# Editing an antibody Fv against mRNA interferase

The target is mRNA interferase from the Terrabacteria group.

Target sequence: MTERSLRPWQVWWVDFNPRIGHEQAGLRPAVVISTAFECALPNGLTIVVPCTNTDRSLPYQPRLGSLNQPTFAMCDHVKSISQQRLRRRHSARITPEEIDRIKFALRGIIDIN

Starting Fv, numbered sequentially along each of its heavy (H:) and light (L:) chains: VH: QVQLVQSGAEVKKPGSSVKVSCKASGGSVSKQLLSWVRQAPGQGLEWMGWIFSFLEAKNYAQKFQGRVIITADESSNTAYMELNSLKSEDTAVYYCAKIDPVVSLSGGIKLVYFINIWGQGTMVTVSS VL: DIVLTQTPLSLPVSLGDQASISCRSSQSLLLGEGINILHWYLQKPGQSPKLLIYKATDRASGVPDRFSGSGSGTDFTLKISRVEAEDLGVYFCSQVSQSLPITFGAGTKLELK

This is the structural model for those sequences.
Amino acid sequence: MTERSLRPWQVWWVDFNPRIGHEQAGLRPAVVISTAFECALPNGLTIVVPCTNTDRSLPYQPRLGSLNQPTFAMCDHVKSISQQRLRRRHSARITPEEIDRIKFALRGIIDIN
Amino acid sequence: QVQLVQSGAEVKKPGSSVKVSCKASGGSVSKQLLSWVRQAPGQGLEWMGWIFSFLEAKNYAQKFQGRVIITADESSNTAYMELNSLKSEDTAVYYCAKIDPVVSLSGGIKLVYFINIWGQGTMVTVSS
Amino acid sequence: DIVLTQTPLSLPVSLGDQASISCRSSQSLLLGEGINILHWYLQKPGQSPKLLIYKATDRASGVPDRFSGSGSGTDFTLKISRVEAEDLGVYFCSQVSQSLPITFGAGTKLELK
Repeated sequence: MTERSLRPWQVWWVDFNPRIGHEQAGLRPAVVISTAFECALPNGLTIVVPCTNTDRSLPYQPRLGSLNQPTFAMCDHVKSISQQRLRRRHSARITPEEIDRIKFALRGIIDIN
Repeated sequence: QVQLVQSGAEVKKPGSSVKVSCKASGGSVSKQLLSWVRQAPGQGLEWMGWIFSFLEAKNYAQKFQGRVIITADESSNTAYMELNSLKSEDTAVYYCAKIDPVVSLSGGIKLVYFINIWGQGTMVTVSS
Repeated sequence: DIVLTQTPLSLPVSLGDQASISCRSSQSLLLGEGINILHWYLQKPGQSPKLLIYKATDRASGVPDRFSGSGSGTDFTLKISRVEAEDLGVYFCSQVSQSLPITFGAGTKLELK
């Protein structure tokens, strides 16, 4: 059971790595974009935008200046993941401007109003 | 749909600079991925760089790094390309162009980019 | 940088002929399964280039079905089943891959014999 107060626009350290037993491997930040309603569902899933340290200079990977290192939100890699992959809440708070950029990028990729 | 209208032809001397404008209509210039591409007379197309100012993305082709400045001004809804230290080989038609993504699915979401809408072009002639 | 090599550079035709233009890439343009990031443009005399085909095979809006694209990986072909006068001009292949810069083929001039 995930009693970790999962909420939209939190940043979490997420384990995308299939390797077992290496705690430093595969952990990357991800931005939770599920609605508050979806975050509260007991289905064990959440929708995230994974982040990378690699600057590919792609417009649909906007920079997140609020994190401690160069970080880019890969909106073109949006995915649903198991909540069990959410290892630790990141201390960073993304800004309303960064949220707006992520929303805009996602609307350019996903056919939603 | 976005339309792109460029400034008129220019004649410049070697060593000077040119600043070509590209006014967007039907959408905000800051919310478009705008690219600059040039074409020397009788020659092919050469990518110069791009800007997507709302997403804070900008990149220049290596060949033009240090000589080109690409900007966007939201108040006038106009993008600009400035090329400095002009030489005769910079004589070309300069295009602004909108790059659009299309979503394709192959083991996940993939974005494919292509140049979709071109401005009418601006002839820049560099001669003494 | 990805080099696109077009052949032929000049293609003289009579109206009603079938025309075939080749574009070869120095690196594979296959993205994932079945997605080829290769696009075709037509530049009529005195005009800006216009999109004909994107993703190697998909016709842009308003492009007649006498235009068809094919190929995968490194080798791509544009065919015109019956050349009309409005088809004359210079044809370019282009790639906008996951890495910059954007590159273009040198062009193929389709002209009357």

All structures and binding outcomes here come from prediction rather than measurement.

## Variant 1: H:Phe54Asn

With the starting Fv as the template, what happens when a CDR-H2 phenylalanine becomes asparagine?

Prediction: The edit is predicted to diminish binding. H:Phe54 rests against target Arg101 and Phe104, and its backbone hydrogen-bonds to that arginine. With asparagine, the complex cannot be modelled reliably. A small amide probably cannot replace the ring's broad contact with this helix. The template is unchanged.

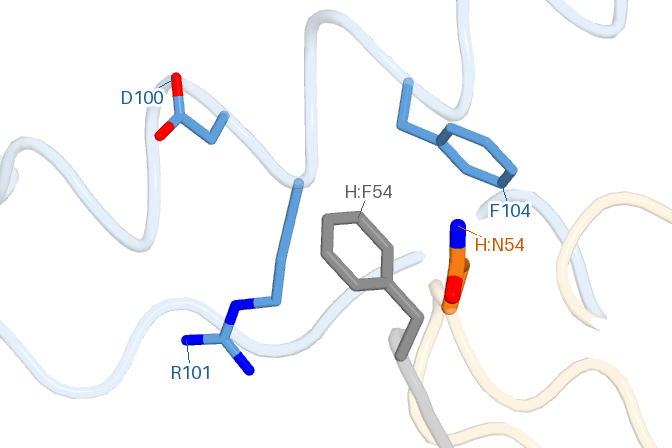
H:Phe54Asn, with the old side chain gray, the new one orange, and target Asp100, Arg101 and Phe104 blue. Each close-up shows one of several predicted models, with close polar atoms joined by dashes; the text goes by what most predictions agree on, which may be fewer bonds.

## Variant 2: H:Leu33Ile, H:Ile109Val, H:Tyr113Arg

How do two conservative swaps fare alongside a new arginine in CDR-H3?

Prediction: Predicted binding is weaker. In the template, H:Leu33 touches target Pro59, H:Tyr113 lies against target Pro59 and Tyr60, and H:Ile109 only grazes the target. The variant has no dependable placement. Putting a charge against two rings is a plausible cause, though the edits are not separated here. None is kept.

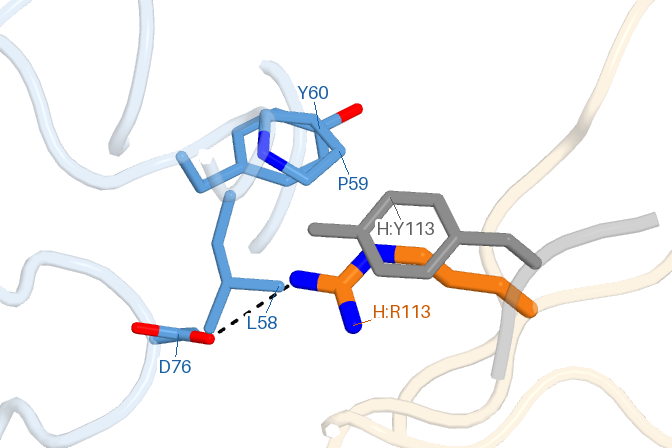
H:Tyr113Arg with target Leu58, Pro59, Tyr60 and Asp76.

## Variant 3: H:Phe54His, H:Asn59Ser, H:Ile109Val

What follows from histidine and serine in CDR-H2, plus valine in CDR-H3?

Prediction: Together they are predicted to diminish binding. They replace the phenyl ring on the target helix, the asparagine that hydrogen-bonds to target Ser57, and a marginal isoleucine. No trustworthy complex emerges, so the new contacts are unknown and no single edit can be blamed. The template stays.

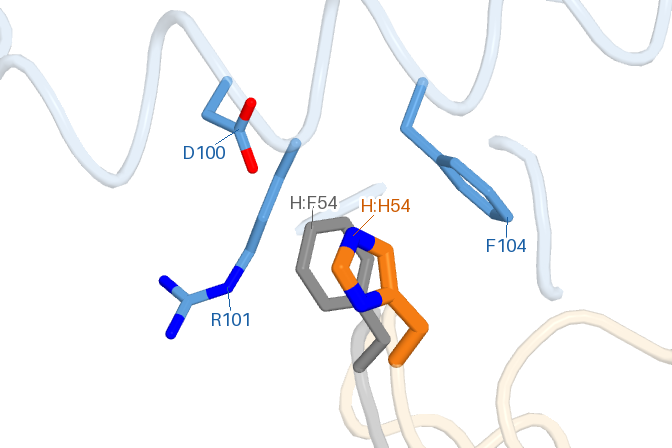
H:Phe54His with target Asp100, Arg101 and Phe104.

## Variant 4: H:Pro101Leu, H:Ser104Thr

What do leucine and threonine do in CDR-H3?

Prediction: Predicted binding is much stronger. H:Leu101 sits against target Tyr60, as the proline did, while neither residue at H:104 makes a lasting contact. Leucine may cover the ring better or free the loop's backbone, but the unchanged partners do not explain so large a gain. Both edits enter the template.

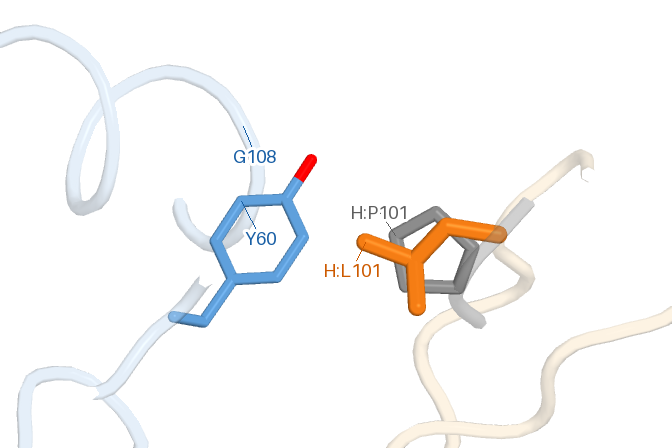
H:Pro101Leu with target Tyr60 and Gly108.

## Variant 5: H:Lys31Tyr, H:Asn59Gln

How does a CDR-H1 tyrosine combine with a longer amide in CDR-H2?

Prediction: The pair is predicted to diminish binding. H:Tyr31 meets target Phe104 as the lysine did, and H:Gln59 preserves the contact and hydrogen bond with target Ser57. These contacts offer no clear reason for the loss, and the variant is set aside.

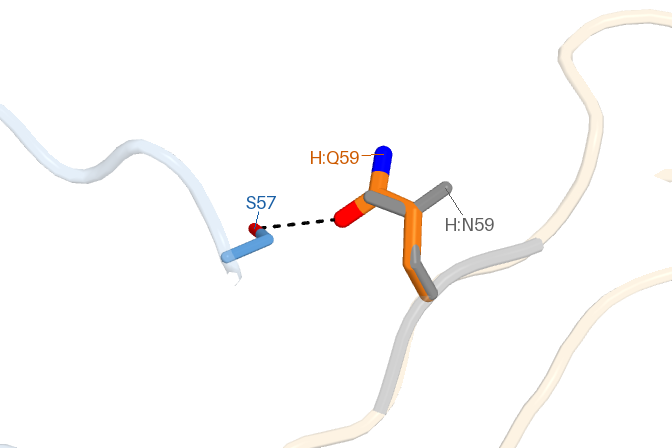
H:Asn59Gln with target Ser57.

## Variant 6: H:Phe54Tyr, H:Tyr113Lys

What if one interface ring gains a hydroxyl and another gives way to lysine?

Prediction: Predicted binding is much weaker. The original rings cover separate patches: H:Phe54 on target Arg101 and Phe104, H:Tyr113 on target Pro59 and Tyr60. With both altered, the Fv finds no convincing position. The hydroxyl may fit poorly, or lysine may lack the flat surface needed. Neither edit is kept.

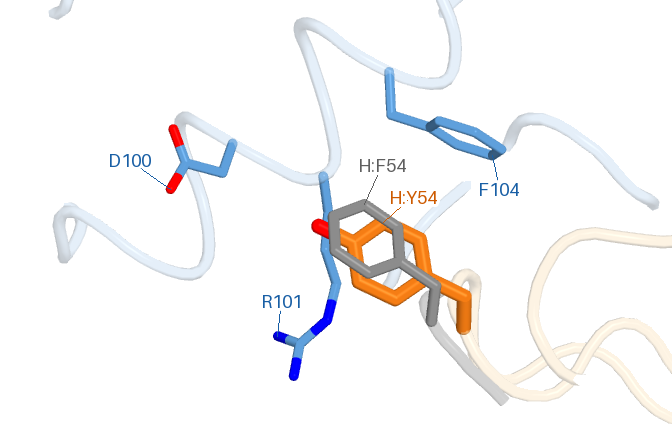
H:Phe54Tyr with target Asp100, Arg101 and Phe104.

## Variant 7: H:Tyr113Arg

What does this CDR-H3 arginine do alone?

Prediction: It is predicted to diminish binding sharply. Tyrosine lies snugly against target Pro59 and Tyr60, whereas arginine only brushes them. This uncharged patch appears to prefer a ring to a flexible, charged side chain, which also fits variants 2 and 6. The template retains tyrosine.

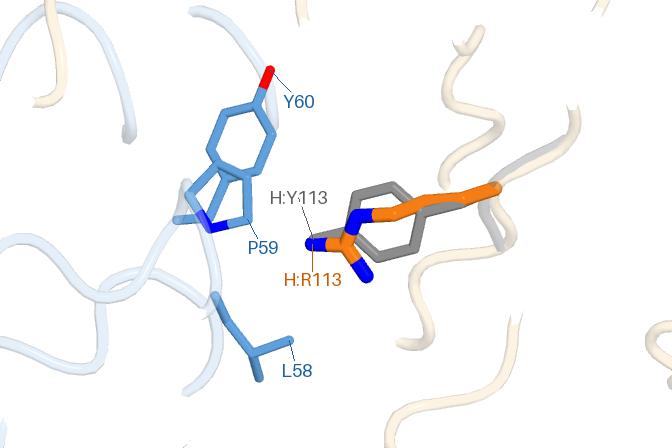
H:Tyr113Arg with target Leu58, Pro59 and Tyr60.

## Variant 8: H:Lys58Ala

What comes of trimming a CDR-H2 lysine to alanine?

Prediction: Predicted binding is weaker. H:Lys58 only skims target Ser57, and alanine makes no consistent contact. So faint an interaction hardly explains the result, and an indirect effect on the loop is possible. The template is unchanged.

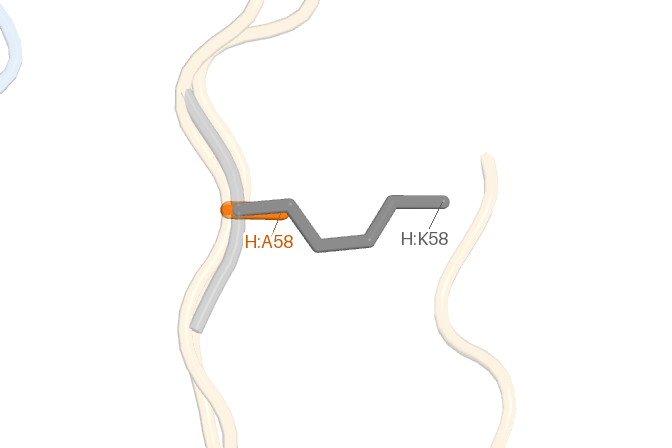
H:Lys58Ala, with no target residue near enough to be drawn.

## Variant 9: H:Lys31Tyr, H:Lys58Ala, L:Pro101Arg

What happens when both lysine replacements accompany an arginine in CDR-L3?

Prediction: The combination is predicted to boost binding. H:Tyr31 keeps the contact with target Phe104, H:Ala58 grazes target Ser57, and L:Arg101, like the proline, has no regular target partner.

The shifts occur elsewhere. L:Leu100 now lies against target Leu58 and Pro59, while H:Leu33 leaves that proline and H:Asn59 loses its hydrogen bond and close contact with target Ser57. Replacing L:Pro101 may reposition the neighboring leucine, but no variant isolates that edit. All three join the template.

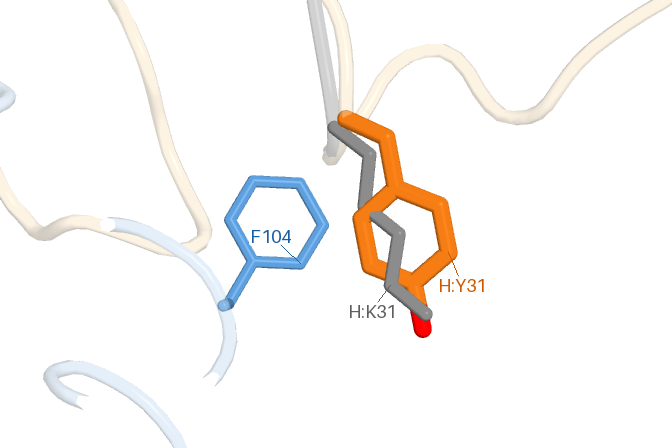
H:Lys31Tyr with target Phe104.

## Variant 10: H:Phe54His, H:Glu56Trp, H:Ala57Val

How does CDR-H2 respond to three closely spaced edits?

Prediction: Predicted binding is far weaker. In the template, H:Phe54 contacts target Asp100, Arg101 and Phe104, H:Glu56 forms a salt bridge with that arginine, and H:Ala57 touches target Pro59. The variant yields no reliable complex. A more polar ring, a lost charge and added bulk could each contribute. All three edits are dropped.

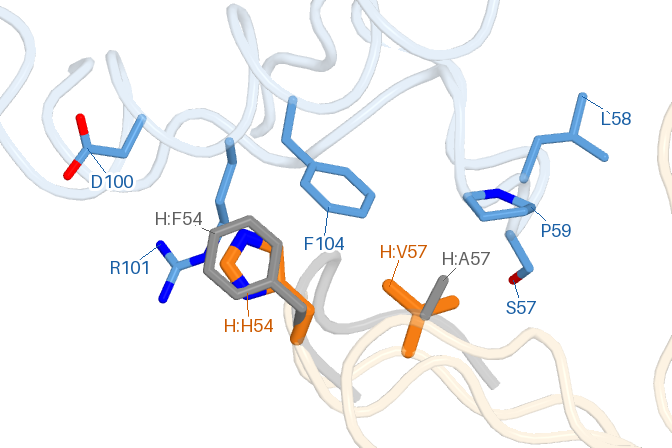
H:Phe54His and H:Ala57Val, overlaid on the template's pose, with target Ser57, Leu58, Pro59, Asp100, Arg101 and Phe104.

## Variant 11: H:Asn59Gln

What does this glutamine do by itself in the current template?

Prediction: It is predicted to boost binding. H:Asn59 now scarcely reaches target Ser57, whereas glutamine rests against it and hydrogen-bonds to its backbone. The extra methylene probably spans the gap. In variant 5, which also changed H:31, the template's asparagine already bonded to this serine, so extra length may have offered little. The edit is carried forward.

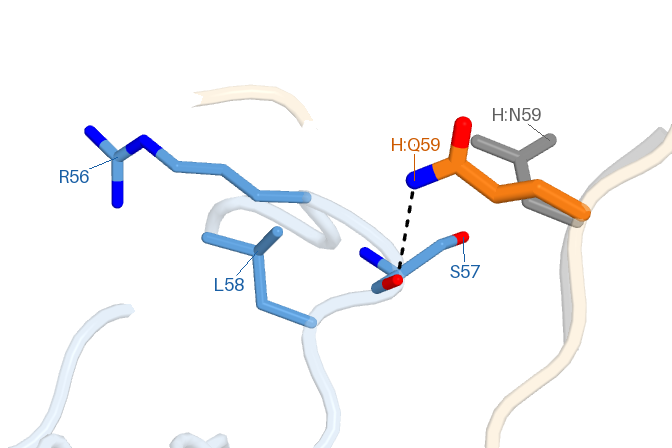
H:Asn59Gln with target Arg56, Ser57 and Leu58.

## Variant 12: H:Phe52Leu, L:Leu100Val

What is the effect of smaller hydrophobic residues in CDR-H2 and CDR-L3?

Prediction: The result is weaker predicted binding. H:Leu52 keeps target Pro59 and Phe104 as partners and adds Tyr60, but L:Val100 loses target Leu58, holding only Pro59. Nearby, H:Leu33 and H:Tyr113 gain contact with target Pro59 as H:Leu55 and H:Ala57 lose it. H:Leu55 picks up target Ala105, and H:Ile109 leaves target Asp76. The interface seems to resettle into a poorer fit, and the template stays.

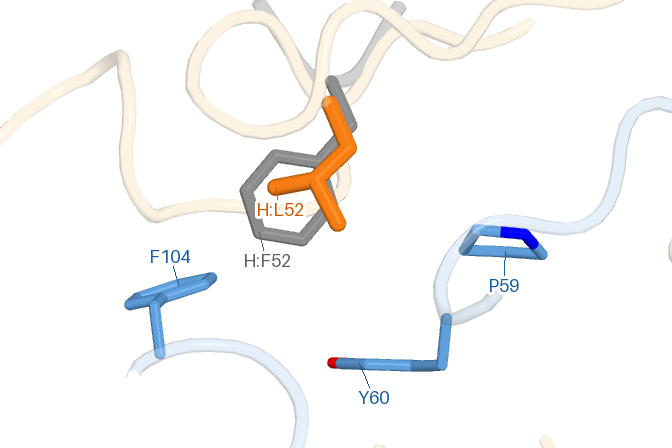
H:Phe52Leu with target Pro59, Tyr60 and Phe104.

## Variant 13: H:Glu56Gln

What happens when a CDR-H2 acid becomes its amide?

Prediction: This is predicted to diminish binding greatly. H:Glu56 lies against target Arg101 and forms a salt bridge with it, and with glutamine no credible bound arrangement appears. Because the two side chains are similar in size, the negative charge is probably what matters. Glutamate remains.

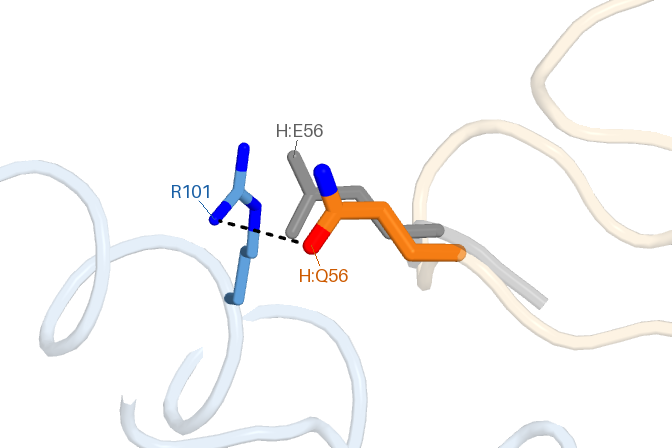
H:Glu56Gln with target Arg101.

## Variant 14: H:Phe52Leu, H:Ile109Lys

How does the CDR-H2 leucine fare with a lysine in CDR-H3?

Prediction: Predicted binding is much weaker. In the template, H:Phe52 touches target Pro59 and Phe104, and H:Ile109 meets target Asp76 and Ile109. The variant cannot be placed with confidence. Lysine might seem suited to the aspartate, but burying its charge beside the target's isoleucine could be costly. Its effect is not separated from the leucine's, and neither edit is kept.

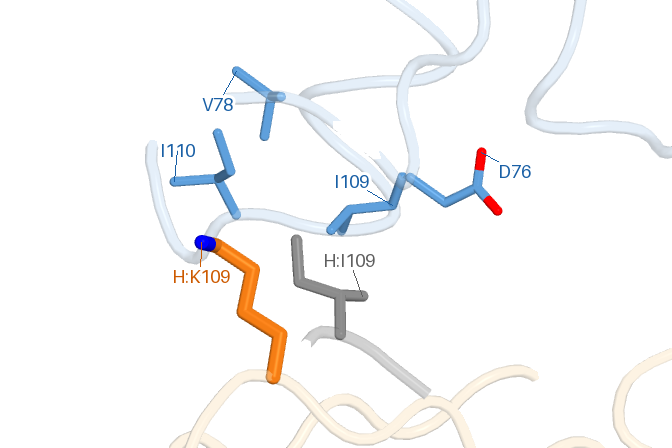
H:Ile109Lys with target Asp76, Val78, Ile109 and Ile110.

## The final template

Variant 11 is the best design overall, with much stronger predicted binding than the starting Fv and a confidently modelled interface. It carries H:Lys31Tyr, H:Lys58Ala, H:Asn59Gln, H:Pro101Leu, H:Ser104Thr and L:Pro101Arg.

Final sequence: VH: QVQLVQSGAEVKKPGSSVKVSCKASGGSVSYQLLSWVRQAPGQGLEWMGWIFSFLEAAQYAQKFQGRVIITADESSNTAYMELNSLKSEDTAVYYCAKIDLVVTLSGGIKLVYFINIWGQGTMVTVSS VL: DIVLTQTPLSLPVSLGDQASISCRSSQSLLLGEGINILHWYLQKPGQSPKLLIYKATDRASGVPDRFSGSGSGTDFTLKISRVEAEDLGVYFCSQVSQSLRITFGAGTKLELK

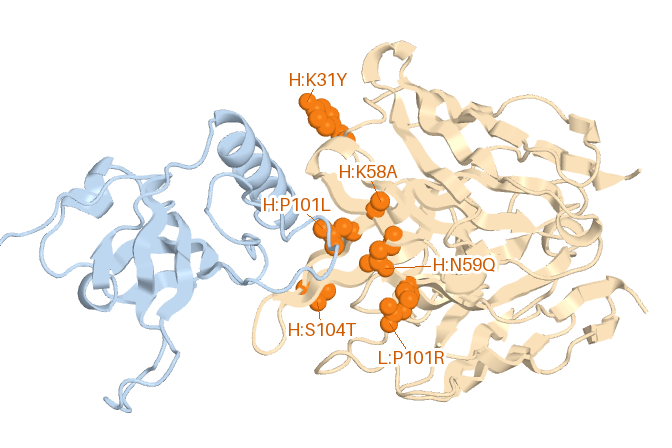
The final complex, with the target pale blue, the binder pale orange, and side chains that differ from the start as orange spheres.

## What this target wants from a binder

At the target helix bearing Arg101 and Phe104, the predictions favor a negative charge at H:56 and phenylalanine at H:54, surrounded by H:Tyr31, H:Phe52 and H:Leu55.

Along the target loop from Leu58 to Tyr60, they favor aromatic and nonpolar cover, most clearly from H:Tyr113, joined by H:Trp50, H:Ala57, H:Leu101 and L:Leu100. In the final template, H:59 benefits from an amide long enough to reach the backbone of target Ser57. The aliphatic H:Val103, H:Ile109 and H:Leu111 cover the patch around target Asp76 and Ile109.

The predictions argue most directly against neutralizing H:Glu56, placing a positive charge at H:113, or putting a small polar residue at H:54. Shrinking H:Phe52 or L:Leu100 and charging H:109 also look unfavorable, though these are tested only in combination. Finally, an edit that weakens predicted binding in one setting can belong to a better design in another, so it is worth retesting after the interface shifts.